# Nanobody replacements against a DUF3284 domain protein

A tryptophan projected from a β-strand at one side of the binding site on the target, a DUF3284 domain-containing protein from Lacticaseibacillus. Strand tyrosines and helices bearing hydrophobic and charged side chains made up much of the rest. The binder was a 116-residue nanobody (VHH). All structures and binding changes described here were computed, and none was measured at the bench.

Target sequence: MKITMNLPVEPAIFFKQLQLSALADIRTHTGREPLPGSLRGFSYAKKWPNGRQARLQITDMEPNKVYAYTLATPQDDFRVSYRLVPLASGKSRLEYEESLVAKTVRGTANNRVSGILMGWFRKRRFKKMVLKMCQS

Starting nanobody: QVQLQESGGGLVQPGGSLRLSCAASGDISLYNIKGWYRQSPGKQRELVATITNGGDTDHVYSVKGRFTISRENAKNAWYLQMNSLKPEDTGVYYCHALGLAPLESWGQGTQVTVSS

Modelled complex:
């Protein structure tokens, strides 16, 4: 799924929200608080209440430009990328991309990343959340 | 870290009502969408309703007019008022808080059973 949308804020304002979200997720799942400038390559396990787990790796963290990660199980990888492009008048364009890549011909529902992340697949909910975060 | 706790589930007759509550502990300032999901036996977890921090609500078609999501931001709580309950509403109900991917939090679930 790909979403392109204009934001009423500069890249730095939205990127701060991405960075805060990444740090909060790390703290929740590891208890650690790494420095924001050292997040590229950072990896940790995520565990859900139903016993499912996956490994998250931050694959790119370029200030004000890119936040990307992979969420992986043995059966598939779920890849997410937020890319920001500055526009005139203190605005920006968000290029959001998510993809699921199967590692095997078939995985069980209990081990597939798609069964974990159903809440983020709806474009309308994503757009509403992004615009709300710009109103900080 | 954020933790969510549901309450208010139980056994109720068809046509009856229940009110579910979700209480959050910790700092939920990064979670802009709160919601309720449910899971019936043998089915995948499905969305029921969402509410934003600004008060915008959304309900799936099957519960519209019968269920109402609401929030109390000062208490870090949100609610699901369930009226005119039907046997097909039976399931485990989970509260959910959503931030920018990958940030989310789930409750452990509360059972709702609608049976005569």
């Amino acid at each position: 799924m790909k979403i392109t949308m204009n934001l009423p804020v500069e890249p730095a304002i939205f990127f701060k929200q991405l960075q805060l979200s990444a740090l909060a997720d790390i703290r929740t799942h590891t208890g650690r608080e790494p420095l924001p400038g050292s997040l590229r390559g950072f990896s940790y396990a995520k565990k859900w209440p139903n016993g499912r787990q996956a490994r998250l790796q931050i694959t790119d963290m370029e200030p004000n430009k890119v936040y990307a990660y992979t969420l992986a199980t043995p059966q598939d990888d779920f890849r997410v990328s937020y890319r920001l492009v500055p526009l005139a008048s203190g605005k920006s364009r968000l290029e959001y991309e998510e993809s699921l890549v199967a590692k095997t011909v078939r995985g069980t529902a209990n081990n597939r990343v798609s069964g974990i992340l159903m809440g983020w697949f709806r474009k309308r909910r994503f757009k509403k959340m992004v615009l709300k975060m710009c109103q900080s | 870290q954020v933790q969510l706790q549901e309450s208010g589930g139980g056994l109720v007759q068809p046509g009856g009502s229940l009110r579910l509550s979700c209480a959050a502990s910790g700092d939920i300032s990064l979670y802009n969408i709160k919601g309720w999901y449910r899971q019936s036996p043998g089915k995948q977890r499905e969305l029921v309703a969402t509410i934003t921090n600004g008060g915008d609500t959304d309900h799936v078609y099957s519960v519209k007019g019968r269920f109402t999501i609401s929030r109390e931001n000062a208490k870090n709580a949100w609610y699901l008022q369930m009226n005119s309950l039907k046997p097909e509403d039976t399931g485990v109900y989970y509260c959910h808080a959503l931030g920018l991917a990958p940030l989310e939090s789930w409750g452990q679930g509360t059972q709702v059973t609608v049976s005569s």

Numbering runs sequentially along each chain and follows no antibody scheme. In the starting model, the nanobody's CDR3 loop lay between the target's helices and strands, with further contacts from CDR1, CDR2 and the framework. Each candidate carried replacements in the nanobody and was compared with the parent, the best design up to that point.

## Y31T

Y31T in CDR1 was predicted to be neutral, and the parent stayed unchanged. The tyrosine had only grazed the target's Thr28, and threonine made no persistent contact. The aromatic ring therefore seemed to contribute little.

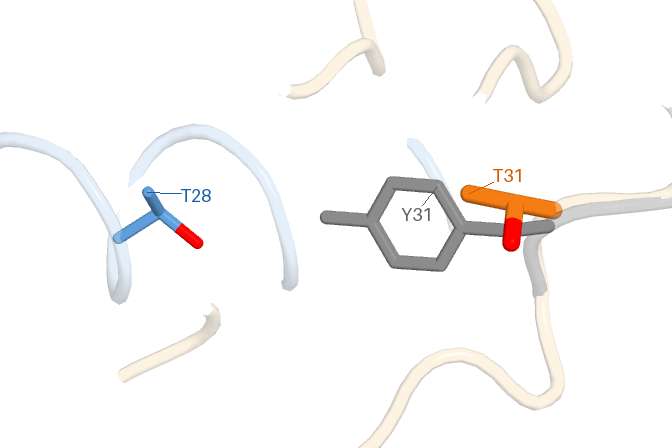
Y31T beside target Thr28, with the old side chain in gray, the new one in orange and target residues in blue. Throughout, dashed lines are the polar contacts of just the one model drawn; the text goes by what most predictions agree on, which may be fewer bonds.

## T50Q

The CDR2 replacement T50Q was expected to leave affinity about the same and was not kept. Threonine had been at the limit of contact with the target's Arg125, while the longer glutamine lay against that arginine and hydrogen-bonded to it. A bond to a flexible, charged side chain may do little more than replace bonds to water.

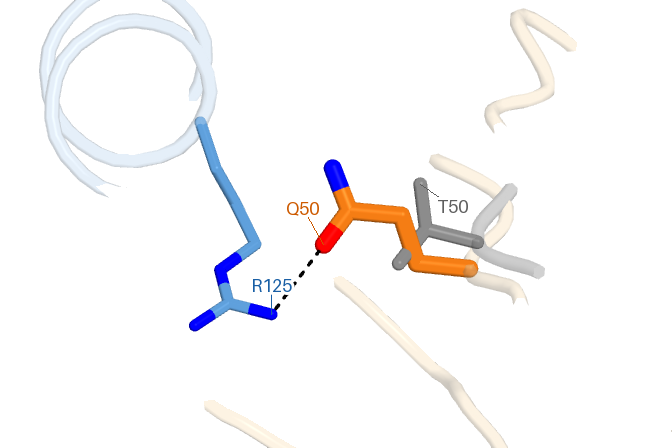
T50Q with target Arg125.

## L30M and G99D

The candidate combining L30M in CDR1 with G99D in CDR3 was predicted to bind worse. Methionine preserved the leucine's contact with target Leu20. Where glycine had just brushed target Trp120 and Met129, aspartate hydrogen-bonded to Ser21 and leaned on Met133.

Next door, the nanobody's Leu100 lost target Gln17, Leu18 and its backbone bond to Ser21, turning to Tyr82 and Phe126. This suggested that the aspartate had disturbed CDR3, although neither replacement was tested alone.

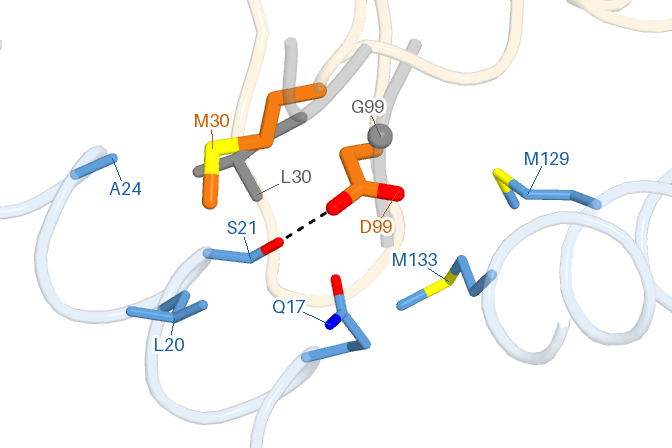
L30M and G99D among target Gln17, Leu20, Ser21, Ala24, Met129 and Met133.

## E104M

E104M in CDR3 was expected to reduce affinity sharply. Glutamate had formed a hydrogen bond with the target's strand tryptophan, Trp48, whereas methionine hardly reached it. A carboxylate is a good acceptor for the indole NH and a thioether is a poor one, so this position probably needed a polar partner for the ring.

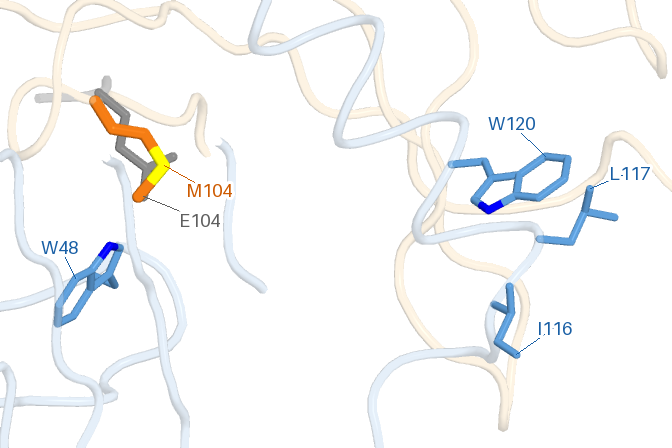
E104M with target Trp48, Ile116, Leu117 and Trp120.

## I33P

With I33P in CDR1, the candidate was predicted to bind far worse. Isoleucine had rested against the target's Arg125 and Met129, and proline held neither. The nanobody shifted, its Asn32 and Leu100 left target Met133, and its Asp58 lost a salt bridge to Arg124. Proline both removed a branched hydrophobic side chain and constrained the backbone, and either effect could have unseated the loop.

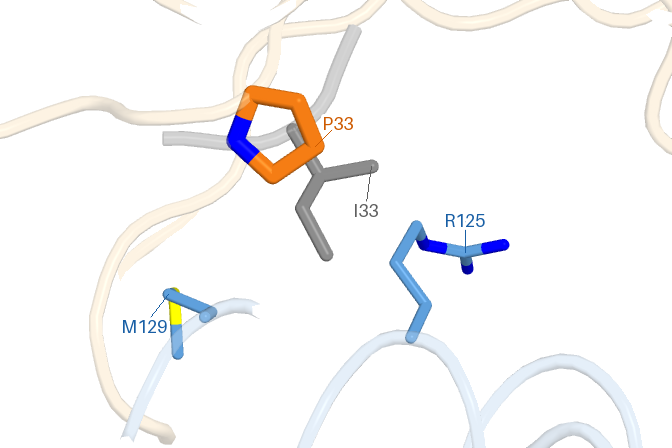
I33P near target Arg125 and Met129.

## Y31D

Y31D was predicted to be deleterious. Like threonine before it, aspartate gave up the tyrosine's marginal contact with target Thr28 and found no stable partner, while the nanobody's framework Leu47 picked up target Arg125. These contacts did not explain why aspartate fared worse when threonine had been tolerated.

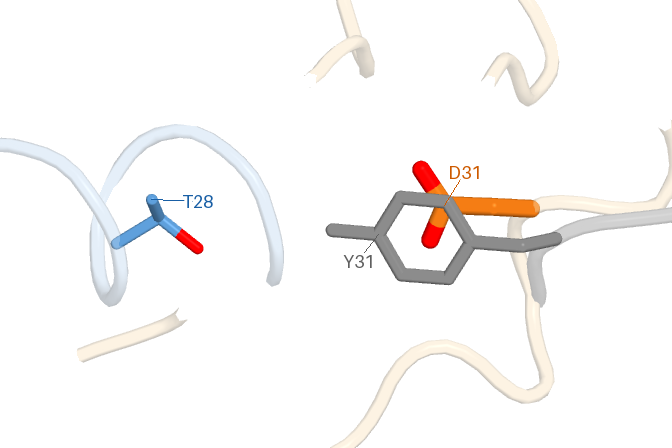
Y31D beside target Thr28.

## T50R and L103K

Together, T50R in CDR2 and L103K in CDR3 were expected to reduce affinity greatly. The complex could not be modelled reliably, so the new contacts were unknown. In the parent, Thr50 sat near target Arg125, and Leu103 fitted against target Ser21, Ala24 and Asp25. Repulsion between arginines and loss of the leucine's fit were both plausible causes.

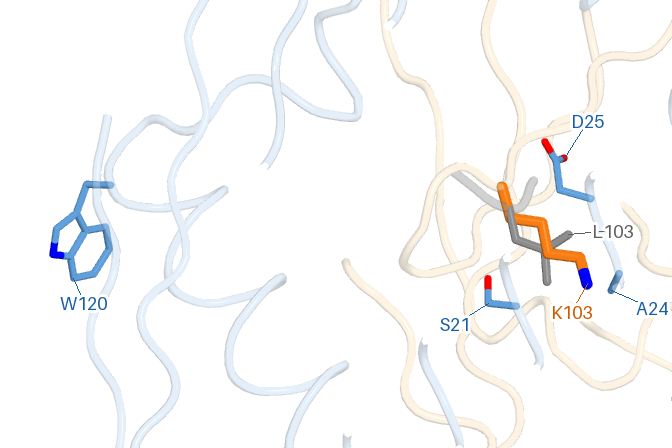
L103K with target Ser21, Ala24, Asp25 and Trp120.

## A101F

A101F in CDR3 was predicted to bind worse than the parent. Alanine had touched the target's Tyr69 and Trp120, with its backbone bonded to Tyr82. Phenylalanine reached target Leu71, Phe78, Leu117 and Trp120, and the backbone bond moved to Tyr69.

Elsewhere, nanobody Leu100 gained target Tyr82 but lost Gln17, Asn32 lost target Met133, and Asp58 lost its bridge to target Arg124. The ring apparently found hydrophobic partners at the expense of the surrounding fit.

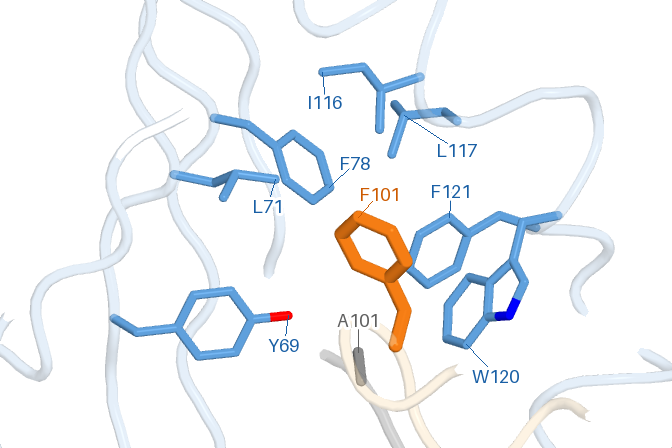
A101F among target Tyr69, Leu71, Phe78, Ile116, Leu117, Trp120 and Phe121.

## A101G

A101G was predicted to bind better, and this candidate became the parent. Glycine gave up the alanine's nonpolar contacts, but its backbone now hydrogen-bonded to target Tyr69 as well as Tyr82. Removing the methyl group probably gave the main chain the room or flexibility to meet both tyrosines. The gain came despite the loss of nanobody Asp58's bridge to target Arg124 and Leu100's backbone bond to target Ser21.

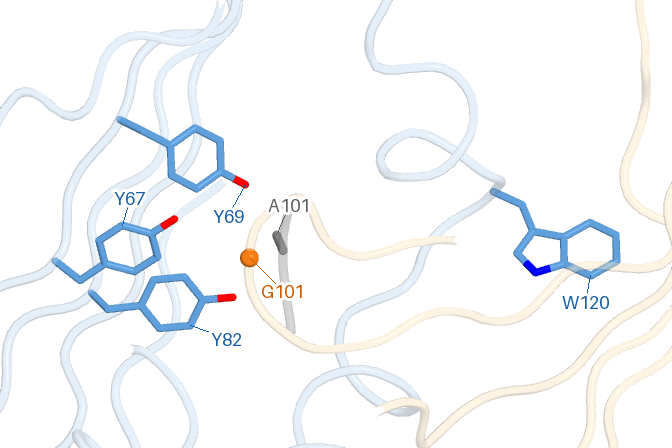
A101G with target Tyr67, Tyr69, Tyr82 and Trp120.

## L103S

On the new parent, L103S was predicted to be strongly deleterious. Leucine had covered the helical surface at target Ser21, Ala24 and Asp25. Serine hydrogen-bonded to the side chain and backbone of Ser21 but no longer covered that patch, and the nanobody moved. The polar bonds seemed a poor substitute for the leucine's shape and nonpolar bulk.

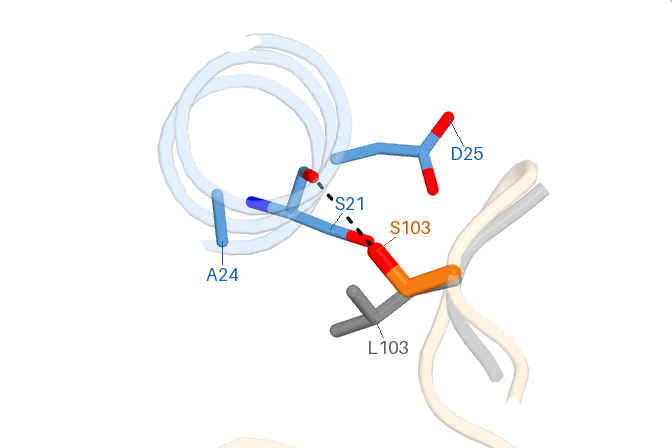
L103S against target Ser21, Ala24 and Asp25.

## P102Y and L103H

The adjacent CDR3 replacements P102Y and L103H were predicted to make binding much worse. Proline had nestled among target Asp25, Leu56, Tyr67 and Tyr69, with a backbone bond to Lys46. Tyrosine abandoned these for target Tyr96 and Phe121. Histidine stayed by target Ser21 and Asp25, exchanged Ala24 for Ala22 and Tyr69, and hydrogen-bonded to Asp25 and Tyr67.

The nanobody was repositioned, bringing its Val2, Leu30 and Tyr31 into new contacts with the same target helix. These did not compensate, and the loss could not be assigned to either replacement alone.

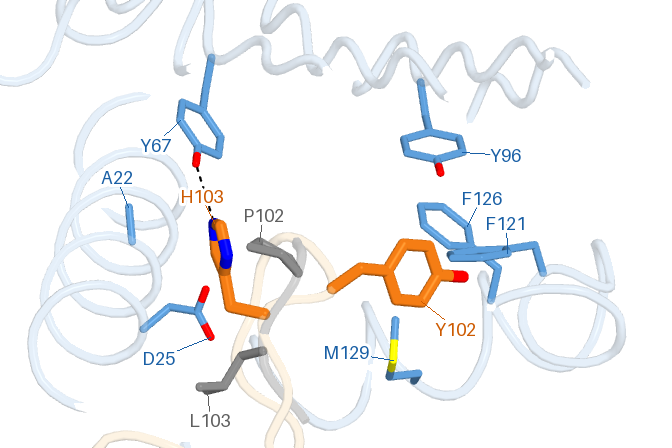
P102Y and L103H with target Ala22, Asp25, Tyr67, Tyr96, Phe121, Phe126 and Met129.

## L103F

A large reduction in affinity was expected from L103F. No dependable binding arrangement emerged to compare with the leucine's seat on target Ser21, Ala24 and Asp25. Taken with the serine result, this suggested that hydrophobicity alone was insufficient and that the surface suited a medium-sized aliphatic side chain.

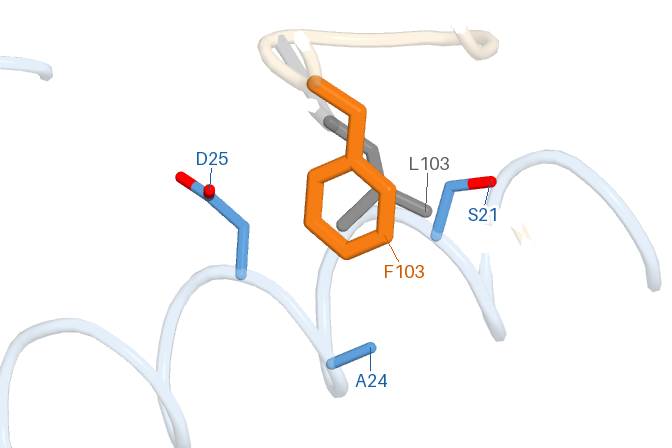
L103F near target Ser21, Ala24 and Asp25.

## N32V and L98E

N32V in CDR1 with L98E in CDR3 was expected to enhance affinity, and both were carried forward in a new parent. Valine retained the asparagine's contacts with target Met129 and Met133 and added Lys132, offering a nonpolar surface suited to the methionines. Leu98 had no lasting target contact in the parent, whereas glutamate lay along target Arg125 and Met129 and formed a salt bridge with the arginine.

Nanobody Ile33 also regained target Arg125, and Asp58 recovered its bridge to target Arg124. Either replacement, or both, could have produced the benefit.

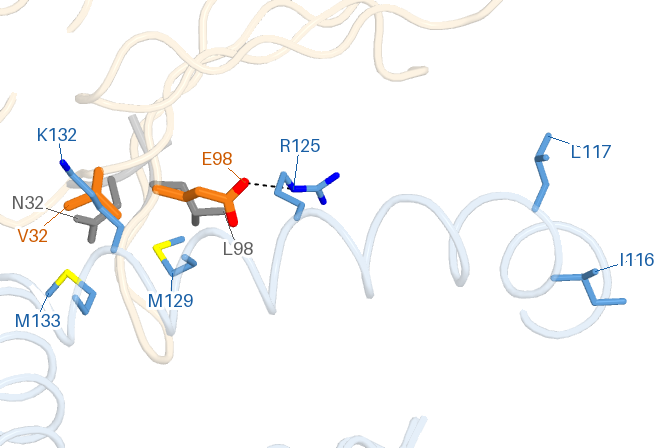
N32V and L98E with target Ile116, Leu117, Arg125, Met129, Lys132 and Met133.

## L100Y

L100Y in CDR3 was predicted to be deleterious. Tyrosine occupied the leucine's pocket, formed by target Phe14, Gln17, Leu18, Met129 and Met133, and added a hydrogen bond to the Met129 backbone. Nanobody Thr50 gained target Arg125, but Val32 lost target Lys132 and Met133. The larger ring may have fitted only by pushing CDR1 away from that helix.

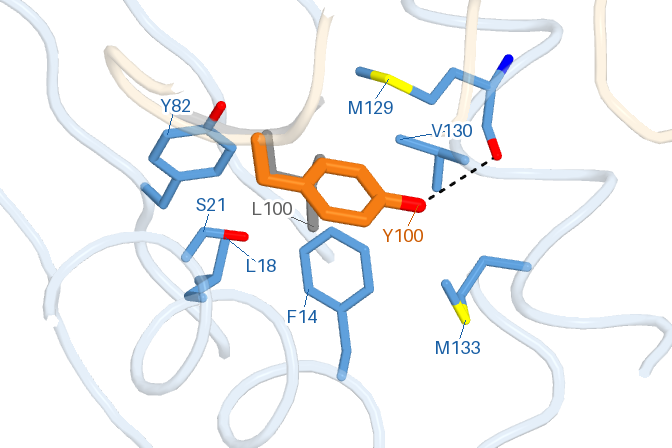
L100Y among target Phe14, Leu18, Ser21, Tyr82, Met129, Val130 and Met133.

## E98I

The E98I candidate was predicted to bind worse. Isoleucine still touched target Met129 but lost the glutamate's packing and salt bridge with Arg125. Because this was a single replacement, it supported a role for the acidic side chain, though it left the contribution of Val32 unresolved.

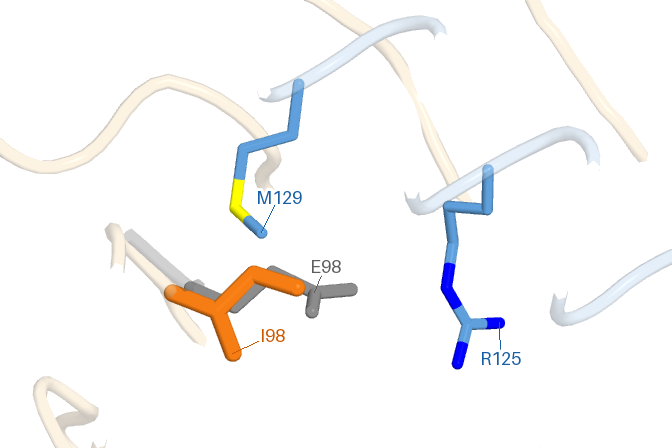
E98I with target Arg125 and Met129.

## E98F and P102W

Pairing E98F with P102W was expected to reduce affinity severely. Phenylalanine traded the salt bridge to target Arg125 for contacts with Leu117, Trp120 and Phe121, while keeping Met129. Tryptophan preserved the backbone bond to target Lys46 but left the proline's niche at Asp25, Leu56 and Tyr69 for Trp48, Leu71, Phe78 and Leu117.

The binding orientation changed. Nanobody Asp58 now bridged to target Arg125, but Gly101 lost its bond to target Tyr69 and Leu100 lost target Gln17. The two rings together appeared too bulky for the parent's CDR3 arrangement.

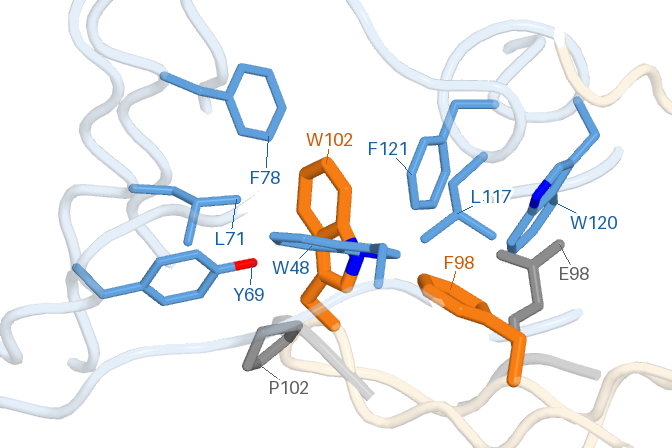
E98F and P102W with target Trp48, Tyr69, Leu71, Phe78, Leu117, Trp120 and Phe121.

## V32F and G101A

V32F together with G101A was predicted to bind worse, so the parent was retained. Phenylalanine kept target Met129 and Met133 but lost Lys132, and alanine kept the backbone bond to target Tyr82 but lost that to Tyr69. Nanobody Leu100 left target Met129 while gaining Ser21 and Tyr82. The outcome agreed with the earlier preference for glycine, although the phenylalanine may also have contributed.

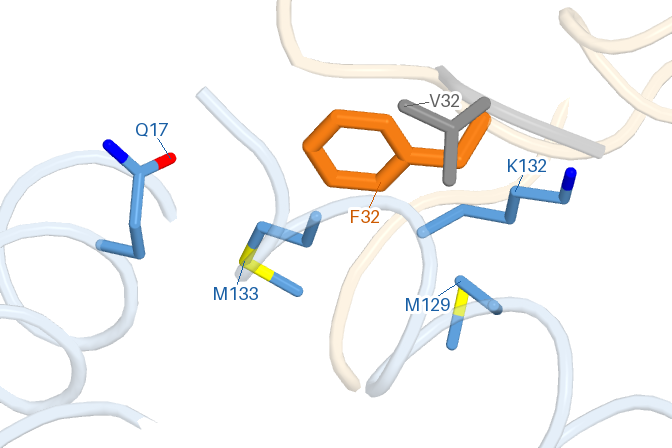
V32F with target Gln17, Met129, Lys132 and Met133.

## The design with N32V, L98E and A101G

The best design overall carried N32V, L98E and A101G. It was predicted to bind far better than the starting nanobody, and its interface was modelled with confidence.

Final nanobody: QVQLQESGGGLVQPGGSLRLSCAASGDISLYVIKGWYRQSPGKQRELVATITNGGDTDHVYSVKGRFTISRENAKNAWYLQMNSLKPEDTGVYYCHAEGLGPLESWGQGTQVTVSS

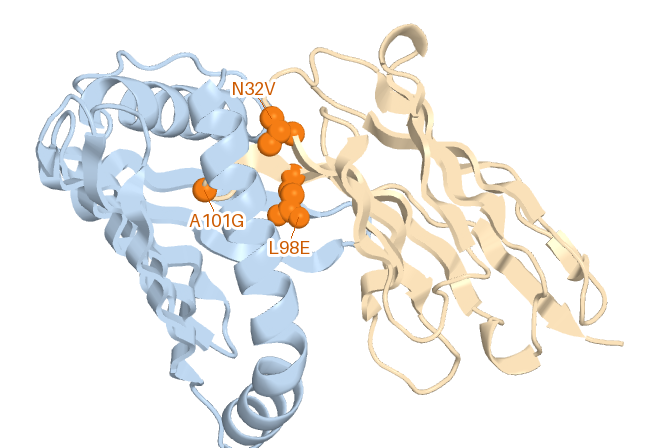
The final complex, with the target in pale blue, the nanobody in pale orange and side chains that differ from the start as orange spheres.

## What the predictions favored for this target

The predictions favored a closely fitted CDR3. That meant Leu100 in the pocket around target Phe14, Leu18 and Met133, and Gly101 offering its backbone to target Tyr69 and Tyr82. Leu103 suited the helix at target Ala24, and Glu104 supplied a hydrogen-bond acceptor for target Trp48. Pro102 sat by target Leu56 and Tyr69, though it was only ever replaced alongside another residue.

Along the target's Arg124 to Met133 stretch, the preferred design placed aliphatic Val32 and Ile33 against the methionines and acidic Glu98 against Arg125. Nanobody Asp56 and Asp58 bridged to target Lys128, Asp58 also to Arg124, and framework Leu47 and Val60 met target Phe121, but these positions were never varied.

The predictions argued against aromatic rings at nanobody positions 100 to 103, a small polar residue at 103, proline at 33, aspartate at 31, and giving up either CDR3 glutamate. Added hydrogen bonds or hydrophobic contacts did not pay when they displaced the existing fit.